Side-chain substitutions in a minibinder against a Fluviicola DUF2490 protein

The site on this DUF2490 domain-containing protein from Fluviicola poses a mixed chemical problem. An exposed stretch of backbone needs hydrogen-bond partners, nonpolar and aromatic side chains need cover, and charged groups nearby must stay solvated or find a counterpart. Every gain, loss or lack of change described here is a computational estimate, and the structures too are computed rather than measured.

Target sequence: MRKLLVVFLFLRLTSWSQDVDLSASANNYRFDSQIWAKAKATLPLNKKTEISAQYISRIYLDGTTNPGSYFYLSGKRSLKKWLAADFTTRFVIDQGYNMYRLEAGLKVKKNVKDFQFAFRTAGFLENRTIAFTNVLSRSTYYFWRNRVEASWSPKKKWEFGASFETWNVFNYRYNGKLDKACVTVDAEYKLTKHHALTLAYQNQFDIQKAHKTSLNMYVLGYEYTFKRLNEKKKNQH

Starting binder, 79 residues: GEWRVVYRDGDYYIARDLDTGVNVELYDVRVERYDDYNLATFYYEGELFTVIVDKKYKSDNAIVAKAARDVFIVDQRFR

Binder strand 6 pairs with the backbone of target Asn134 and Leu136, while the binder helix lies against target Tyr97, Ile130, Phe132 and Val135. Each candidate carries script-chosen substitutions in the binder and is compared with the best design so far, from which it is made.

1. Glycine goes in place of Asn23, a strand 3 residue that grazes target Ala210. The candidate ranks about the same and is not kept. Glycine only brushes target Ala210 and His211, suggesting that the amide contributes little.

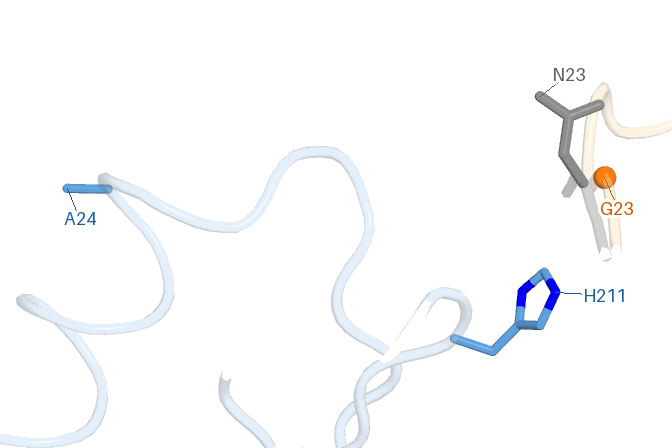
Glycine in place of Asn23 near target Ala24 and His211, with the old residue gray, the new one orange and target residues blue. Throughout, dashed lines are the polar contacts of just the one model drawn; the text counts only contacts that most of the models share.

2. This candidate has serine in place of loop residue Glu45, glutamate in place of Gln76 and methionine in place of Arg77. Glu45 has only marginal contacts; on the helix, Gln76 hydrogen-bonds to target Arg30, and Arg77 pairs with target Asp94 and rests on Phe132. The predicted effect is neutral, and the starting design stays. Glu76 forms a salt bridge with target Arg30, while Met77 keeps only the packing, so gain and loss may cancel.

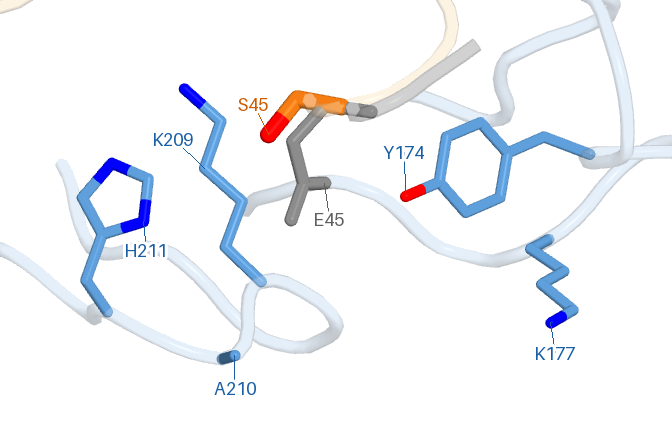
Serine in place of Glu45, with target Tyr174, Lys177, Lys209, Ala210 and His211.

3. Glutamate stands in place of Asp70, a helix residue hydrogen-bonded to target Asn134. The ranking is essentially unchanged, so aspartate remains. The longer acid loses that bond, perhaps offset by new packing of binder Val51 on target Val135 and binder Gln76 on target Arg30.

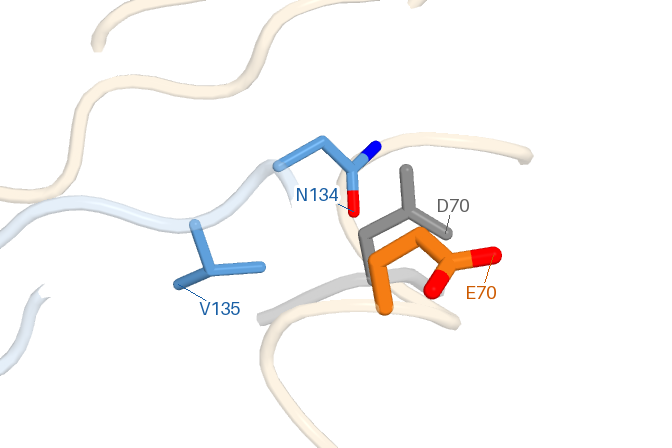
Glutamate in place of Asp70, with target Asn134 and Val135.

4. Tyrosine goes in place of Arg77, the helix partner of target Asp94 and Phe132. The candidate ranks worse and is dropped. Tyrosine loses both contacts and merely skims target Pro67. Since candidate 2 tolerates losing the salt bridge, the likelier cause is that a rigid ring fits less well than a flexible chain.

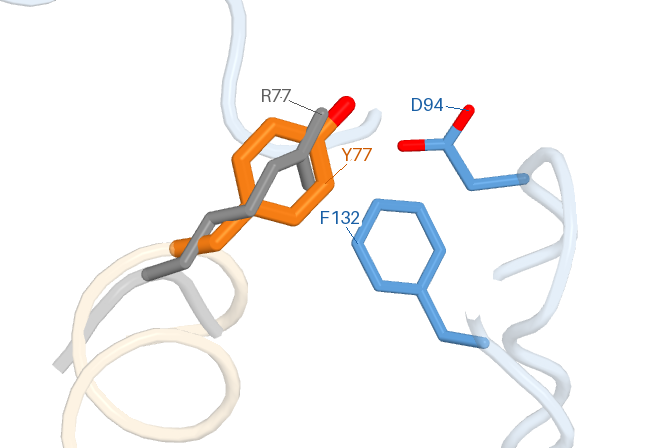
Tyrosine in place of Arg77, with target Asp94 and Phe132.

5. On strand 5, tryptophan is tried in place of Tyr43, which lies against target Tyr172. Predicted binding hardly changes, and tyrosine stays. The indole meets the same target ring, apparently gaining nothing from its size.

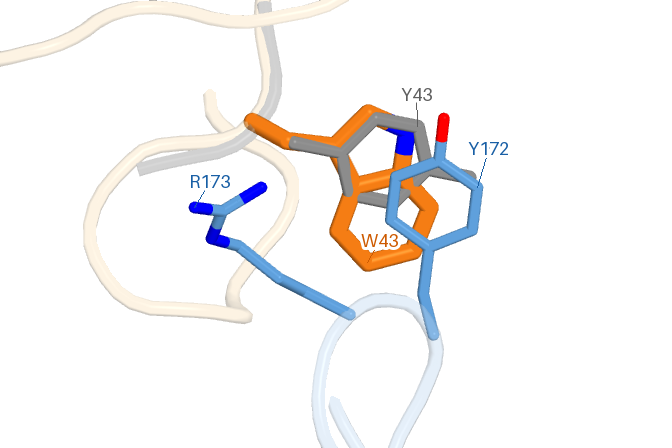
Tryptophan in place of Tyr43, with target Tyr172 and Arg173.

6. Histidine in place of Val51 on strand 6 accompanies methionine in place of Val71 and asparagine in place of Phe72 on the helix. Both valines lightly contact target Val135, and Phe72 leans on target His211. The predicted effect is strongly negative, and the set is discarded. No reliable bound arrangement emerges, so contacts cannot explain the loss or assign it to one substitution.

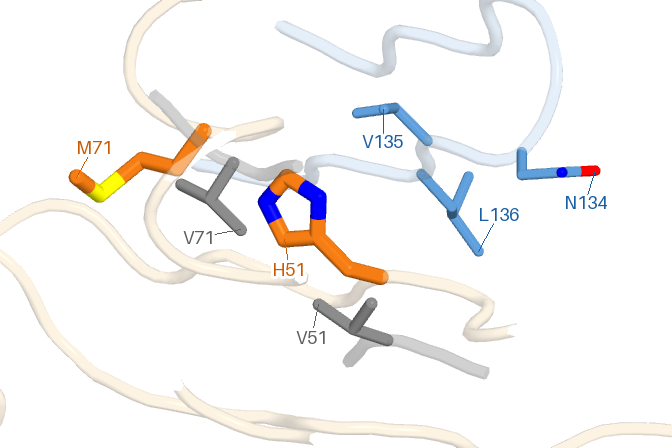
Histidine in place of Val51 and methionine in place of Val71, with target Asn134, Val135 and Leu136.

7. Glutamate in place of Gln76, the hydrogen-bond partner of target Arg30, is now tested alone. It ranks level with the starting design and is not adopted. Glu76 makes a salt bridge to target Arg30 and hydrogen bonds to target His211 and, through its backbone, Tyr60. Losses may balance these: binder Gly46 releases target Tyr174, and binder Arg77 releases target Asp94.

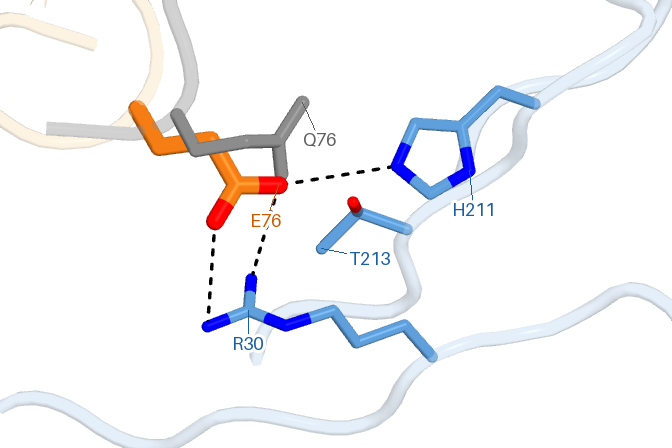
Glutamate in place of Gln76, with target Arg30, His211 and Thr213.

8. Threonine in place of Glu47 joins lysine in place of Arg77 and proline in place of the terminal Arg79. Glu47, on strand 6, pairs with target Arg128 and hydrogen-bonds to Ser137 and Tyr141; the arginines pair with target Asp94 and Asp206, respectively. The predicted effect is neutral, and none is retained. Thr47 still bonds to target Tyr141, Lys77 covers target Phe132, and Pro79 grazes target Tyr60. A new salt bridge from binder Asp75 to target Lys209 may help replace those lost.

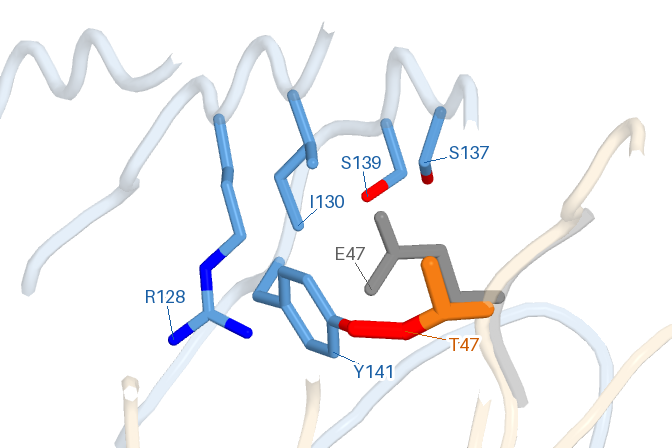
Threonine in place of Glu47, with target Arg128, Ile130, Ser137, Ser139 and Tyr141.

9. Glutamate goes in place of Asp28, a loop residue that scarcely reaches target Tyr172. The substitution is predicted to strengthen binding, and this becomes the best design so far. Glu28 hydrogen-bonds to and packs against that tyrosine, which binder Tyr27 now also contacts. The extra methylene probably supplies the reach, outweighing lost polar contacts at binder Gly46 and Arg77.

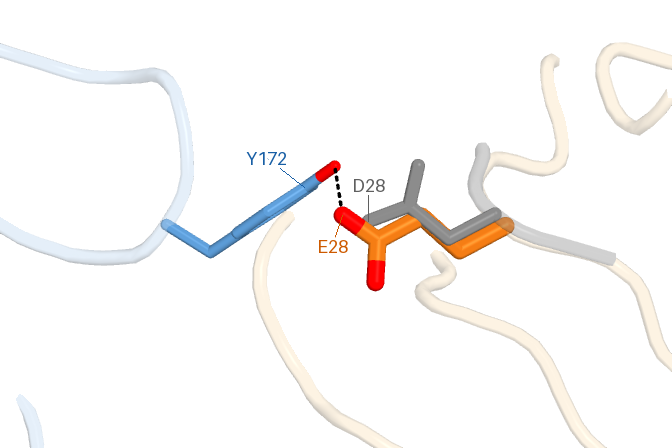
Glutamate in place of Asp28, with target Tyr172.

10. Lysine is tried alone in place of Arg77, which at this stage simply rests on target Phe132. The candidate ranks about the same, so arginine stays. Lysine preserves that contact, as seems reasonable for another long, flexible cation.

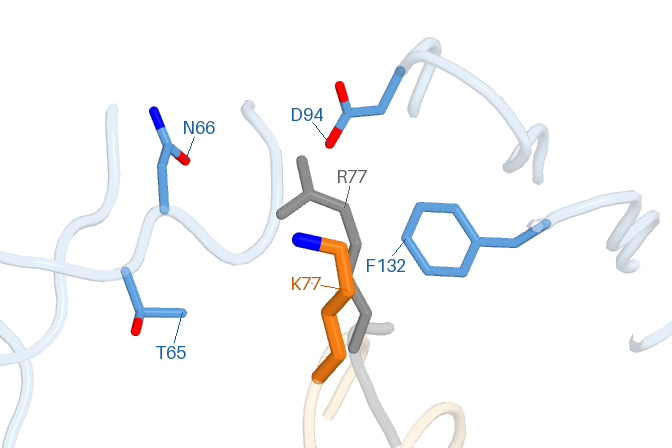
Lysine in place of Arg77, with target Thr65, Asn66, Asp94 and Phe132.

11. This candidate has leucine in place of Phe49, serine in place of Asp75 and alanine in place of Arg77. Phe49, on strand 6, covers target Ile130, Val135 and Ser137; on the helix, Asp75 has no stable partner and Arg77 meets target Phe132. It ranks far worse and is dropped. Leu49 retains only target Ser137, and neither Ser75 nor Ala77 holds a contact. Reduced cover of the nonpolar patch is a plausible cause, though no substitution is isolated.

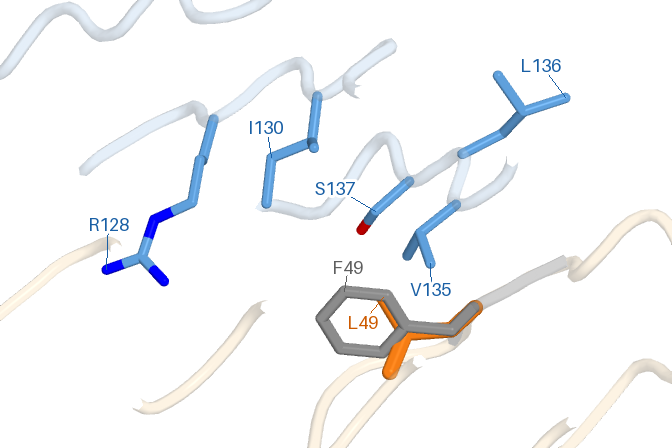
Leucine in place of Phe49, with target Ile130, Val135 and Ser137.

12. Asparagine in place of Val22, serine in place of Glu45 and leucine in place of Phe78 come together. Val22, on strand 3, contacts target His211, Glu45 is peripheral, and helix residue Phe78 sits against target Tyr97 and Phe132. Predicted binding is little altered, and the set is not kept. Asn22 still meets target His211, Ser45 remains peripheral, and Leu78 packs against target Tyr97 and Ile130, so comparable packing seems to suffice.

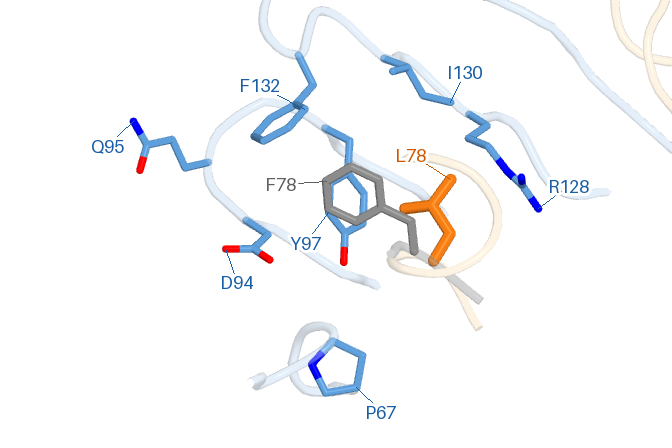
Leucine in place of Phe78, with target Tyr97, Ile130 and Phe132.

13. Threonine in place of Glu47 is combined with glutamine in place of Val51 and tryptophan in place of Arg77. Glu47 engages target Arg128, Ser137, Ser139 and Tyr141, Val51 brushes target Val135, and Arg77 lies on target Phe132. The combination is predicted to weaken binding greatly and is rejected. Its placement on the target is too uncertain to interpret. A larger polar residue at binder position 51, shared with candidate 6, and a ring at 77, shared with candidate 4, are both suspects.

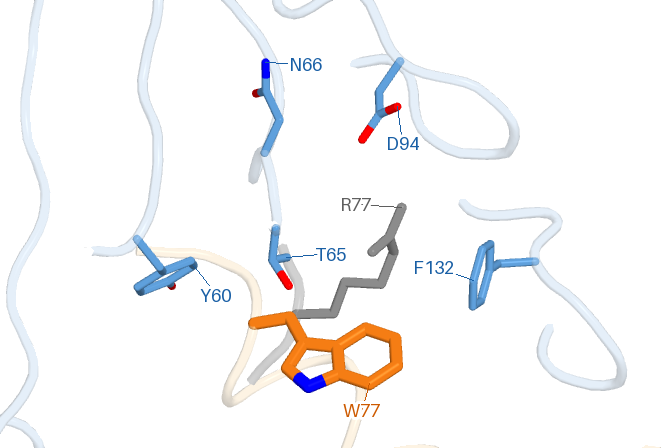
Tryptophan in place of Arg77, overlaid on the earlier design's pose, with target Tyr60, Thr65, Asn66, Asp94 and Phe132.

14. Tyrosine goes in place of Trp3, a strand 1 residue with no lasting target contact. The candidate ranks far better and becomes the best design so far. Tyr3 hydrogen-bonds to target His211, against which binder Asp17 now packs. Binder Val22 also gains target Ala210, and binder Arg77 bonds to the backbone of target Asn66. The phenolic hydroxyl probably helps seat the histidine's loop against the binder sheet.

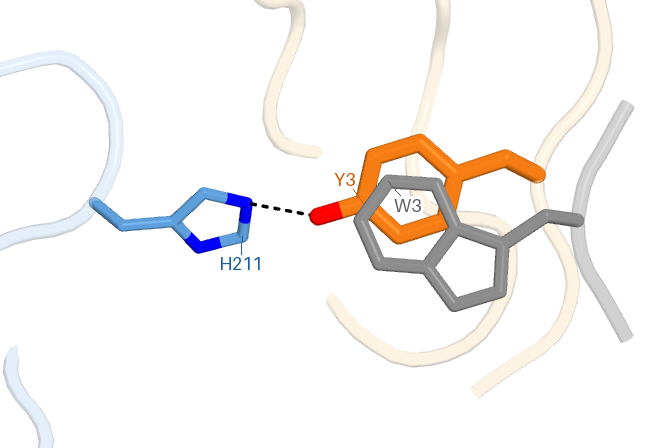
Tyrosine in place of Trp3, with target His211.

15. Arginine in place of Phe49 comes with aspartate in place of Phe72 and arginine in place of Gln76. Phe49 lies on target Val135 and Ser137, Phe72 meets target His211, and the Gln76 side chain hydrogen-bonds to target Arg30 and Thr213. The predicted effect is positive, and all three are carried forward. Arg49 hydrogen-bonds to target Ser137, and binder Leu48 now pairs with the backbone of target Arg138. Binder Asp72 and Asp17 form salt bridges with target Arg30, which may offset the like charge of Arg76 packed beside it. Individual contributions cannot be separated.

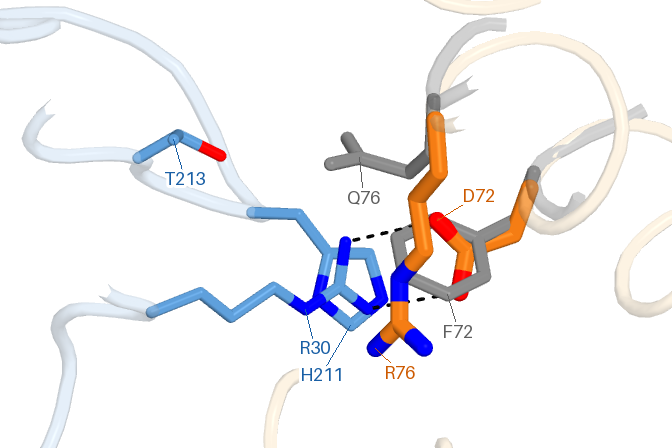
Arginine in place of Gln76 and aspartate in place of Phe72, with target Arg30, His211 and Thr213.

16. Valine in place of Tyr43 accompanies isoleucine in place of Val74 and phenylalanine in place of Arg77. Tyr43 contacts target Tyr172, helix residue Val74 covers target Phe132 and Val135, and Arg77 engages target Thr65 and Asn66. The candidate ranks far worse and is discarded. Val43 keeps its partner, Ile74 meets target Ile130 and Val135, and Phe77 packs against target Thr65, Pro67, Tyr97 and Phe132. The cost may lie elsewhere, since binder Asp17, Val22 and Tyr27 lose target Arg30, Ala210 and Tyr172, respectively.

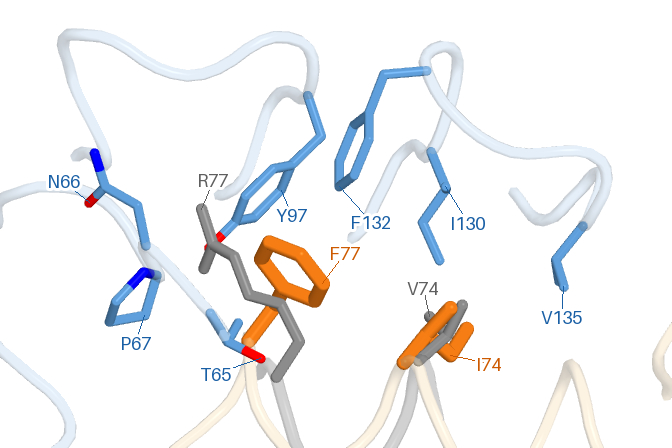
Phenylalanine in place of Arg77 and isoleucine in place of Val74, with the old binder overlaid on the new pose near target Thr65, Pro67, Tyr97, Ile130, Phe132 and Val135.

The best design overall is candidate 15, which carries Tyr3, Glu28, Arg49, Asp72 and Arg76. It ranks far better than the start, and its interface is predicted with confidence.

Final binder: GEYRVVYRDGDYYIARDLDTGVNVELYEVRVERYDDYNLATFYYEGELRTVIVDKKYKSDNAIVAKAARDVDIVDRRFR

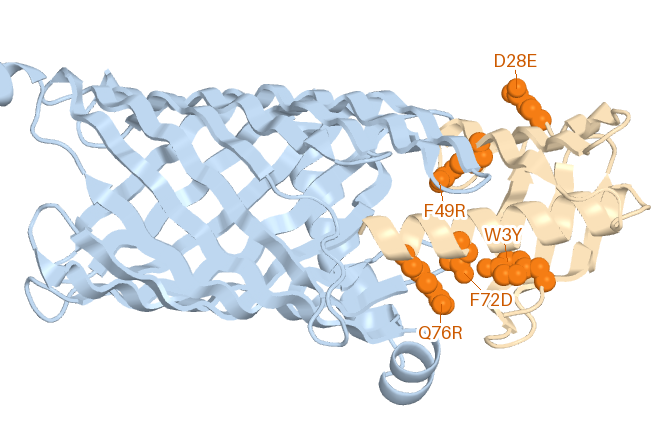
The final complex, with the target pale blue, the binder pale orange and side chains that differ from the start as orange spheres.

The predictions favor a binder whose strand 6 pairs, through positions 48, 50 and 52, with the backbone of target Arg138, Leu136 and Asn134, while nonpolar side chains at binder positions 74 and 78 cover the patch around target Phe132. The clearest gains come from side chains able to reach and hydrogen-bond to target loops: tyrosine at 3 for His211 and glutamate at 28 for Tyr172, the latter flanked by binder aromatics at 27 and 43. An acid at binder position 72, facing target Arg30, is favored as part of a set with arginines at 49 and 76.

Binder position 77 appears to suit a long, flexible side chain, as every candidate with a ring or alanine there ranks worse, although only tyrosine is tested alone. Larger polar residues at 51 also look best avoided, on evidence from combinations only. New salt bridges or extra packing bring no dependable predicted gain when existing contacts are lost in exchange.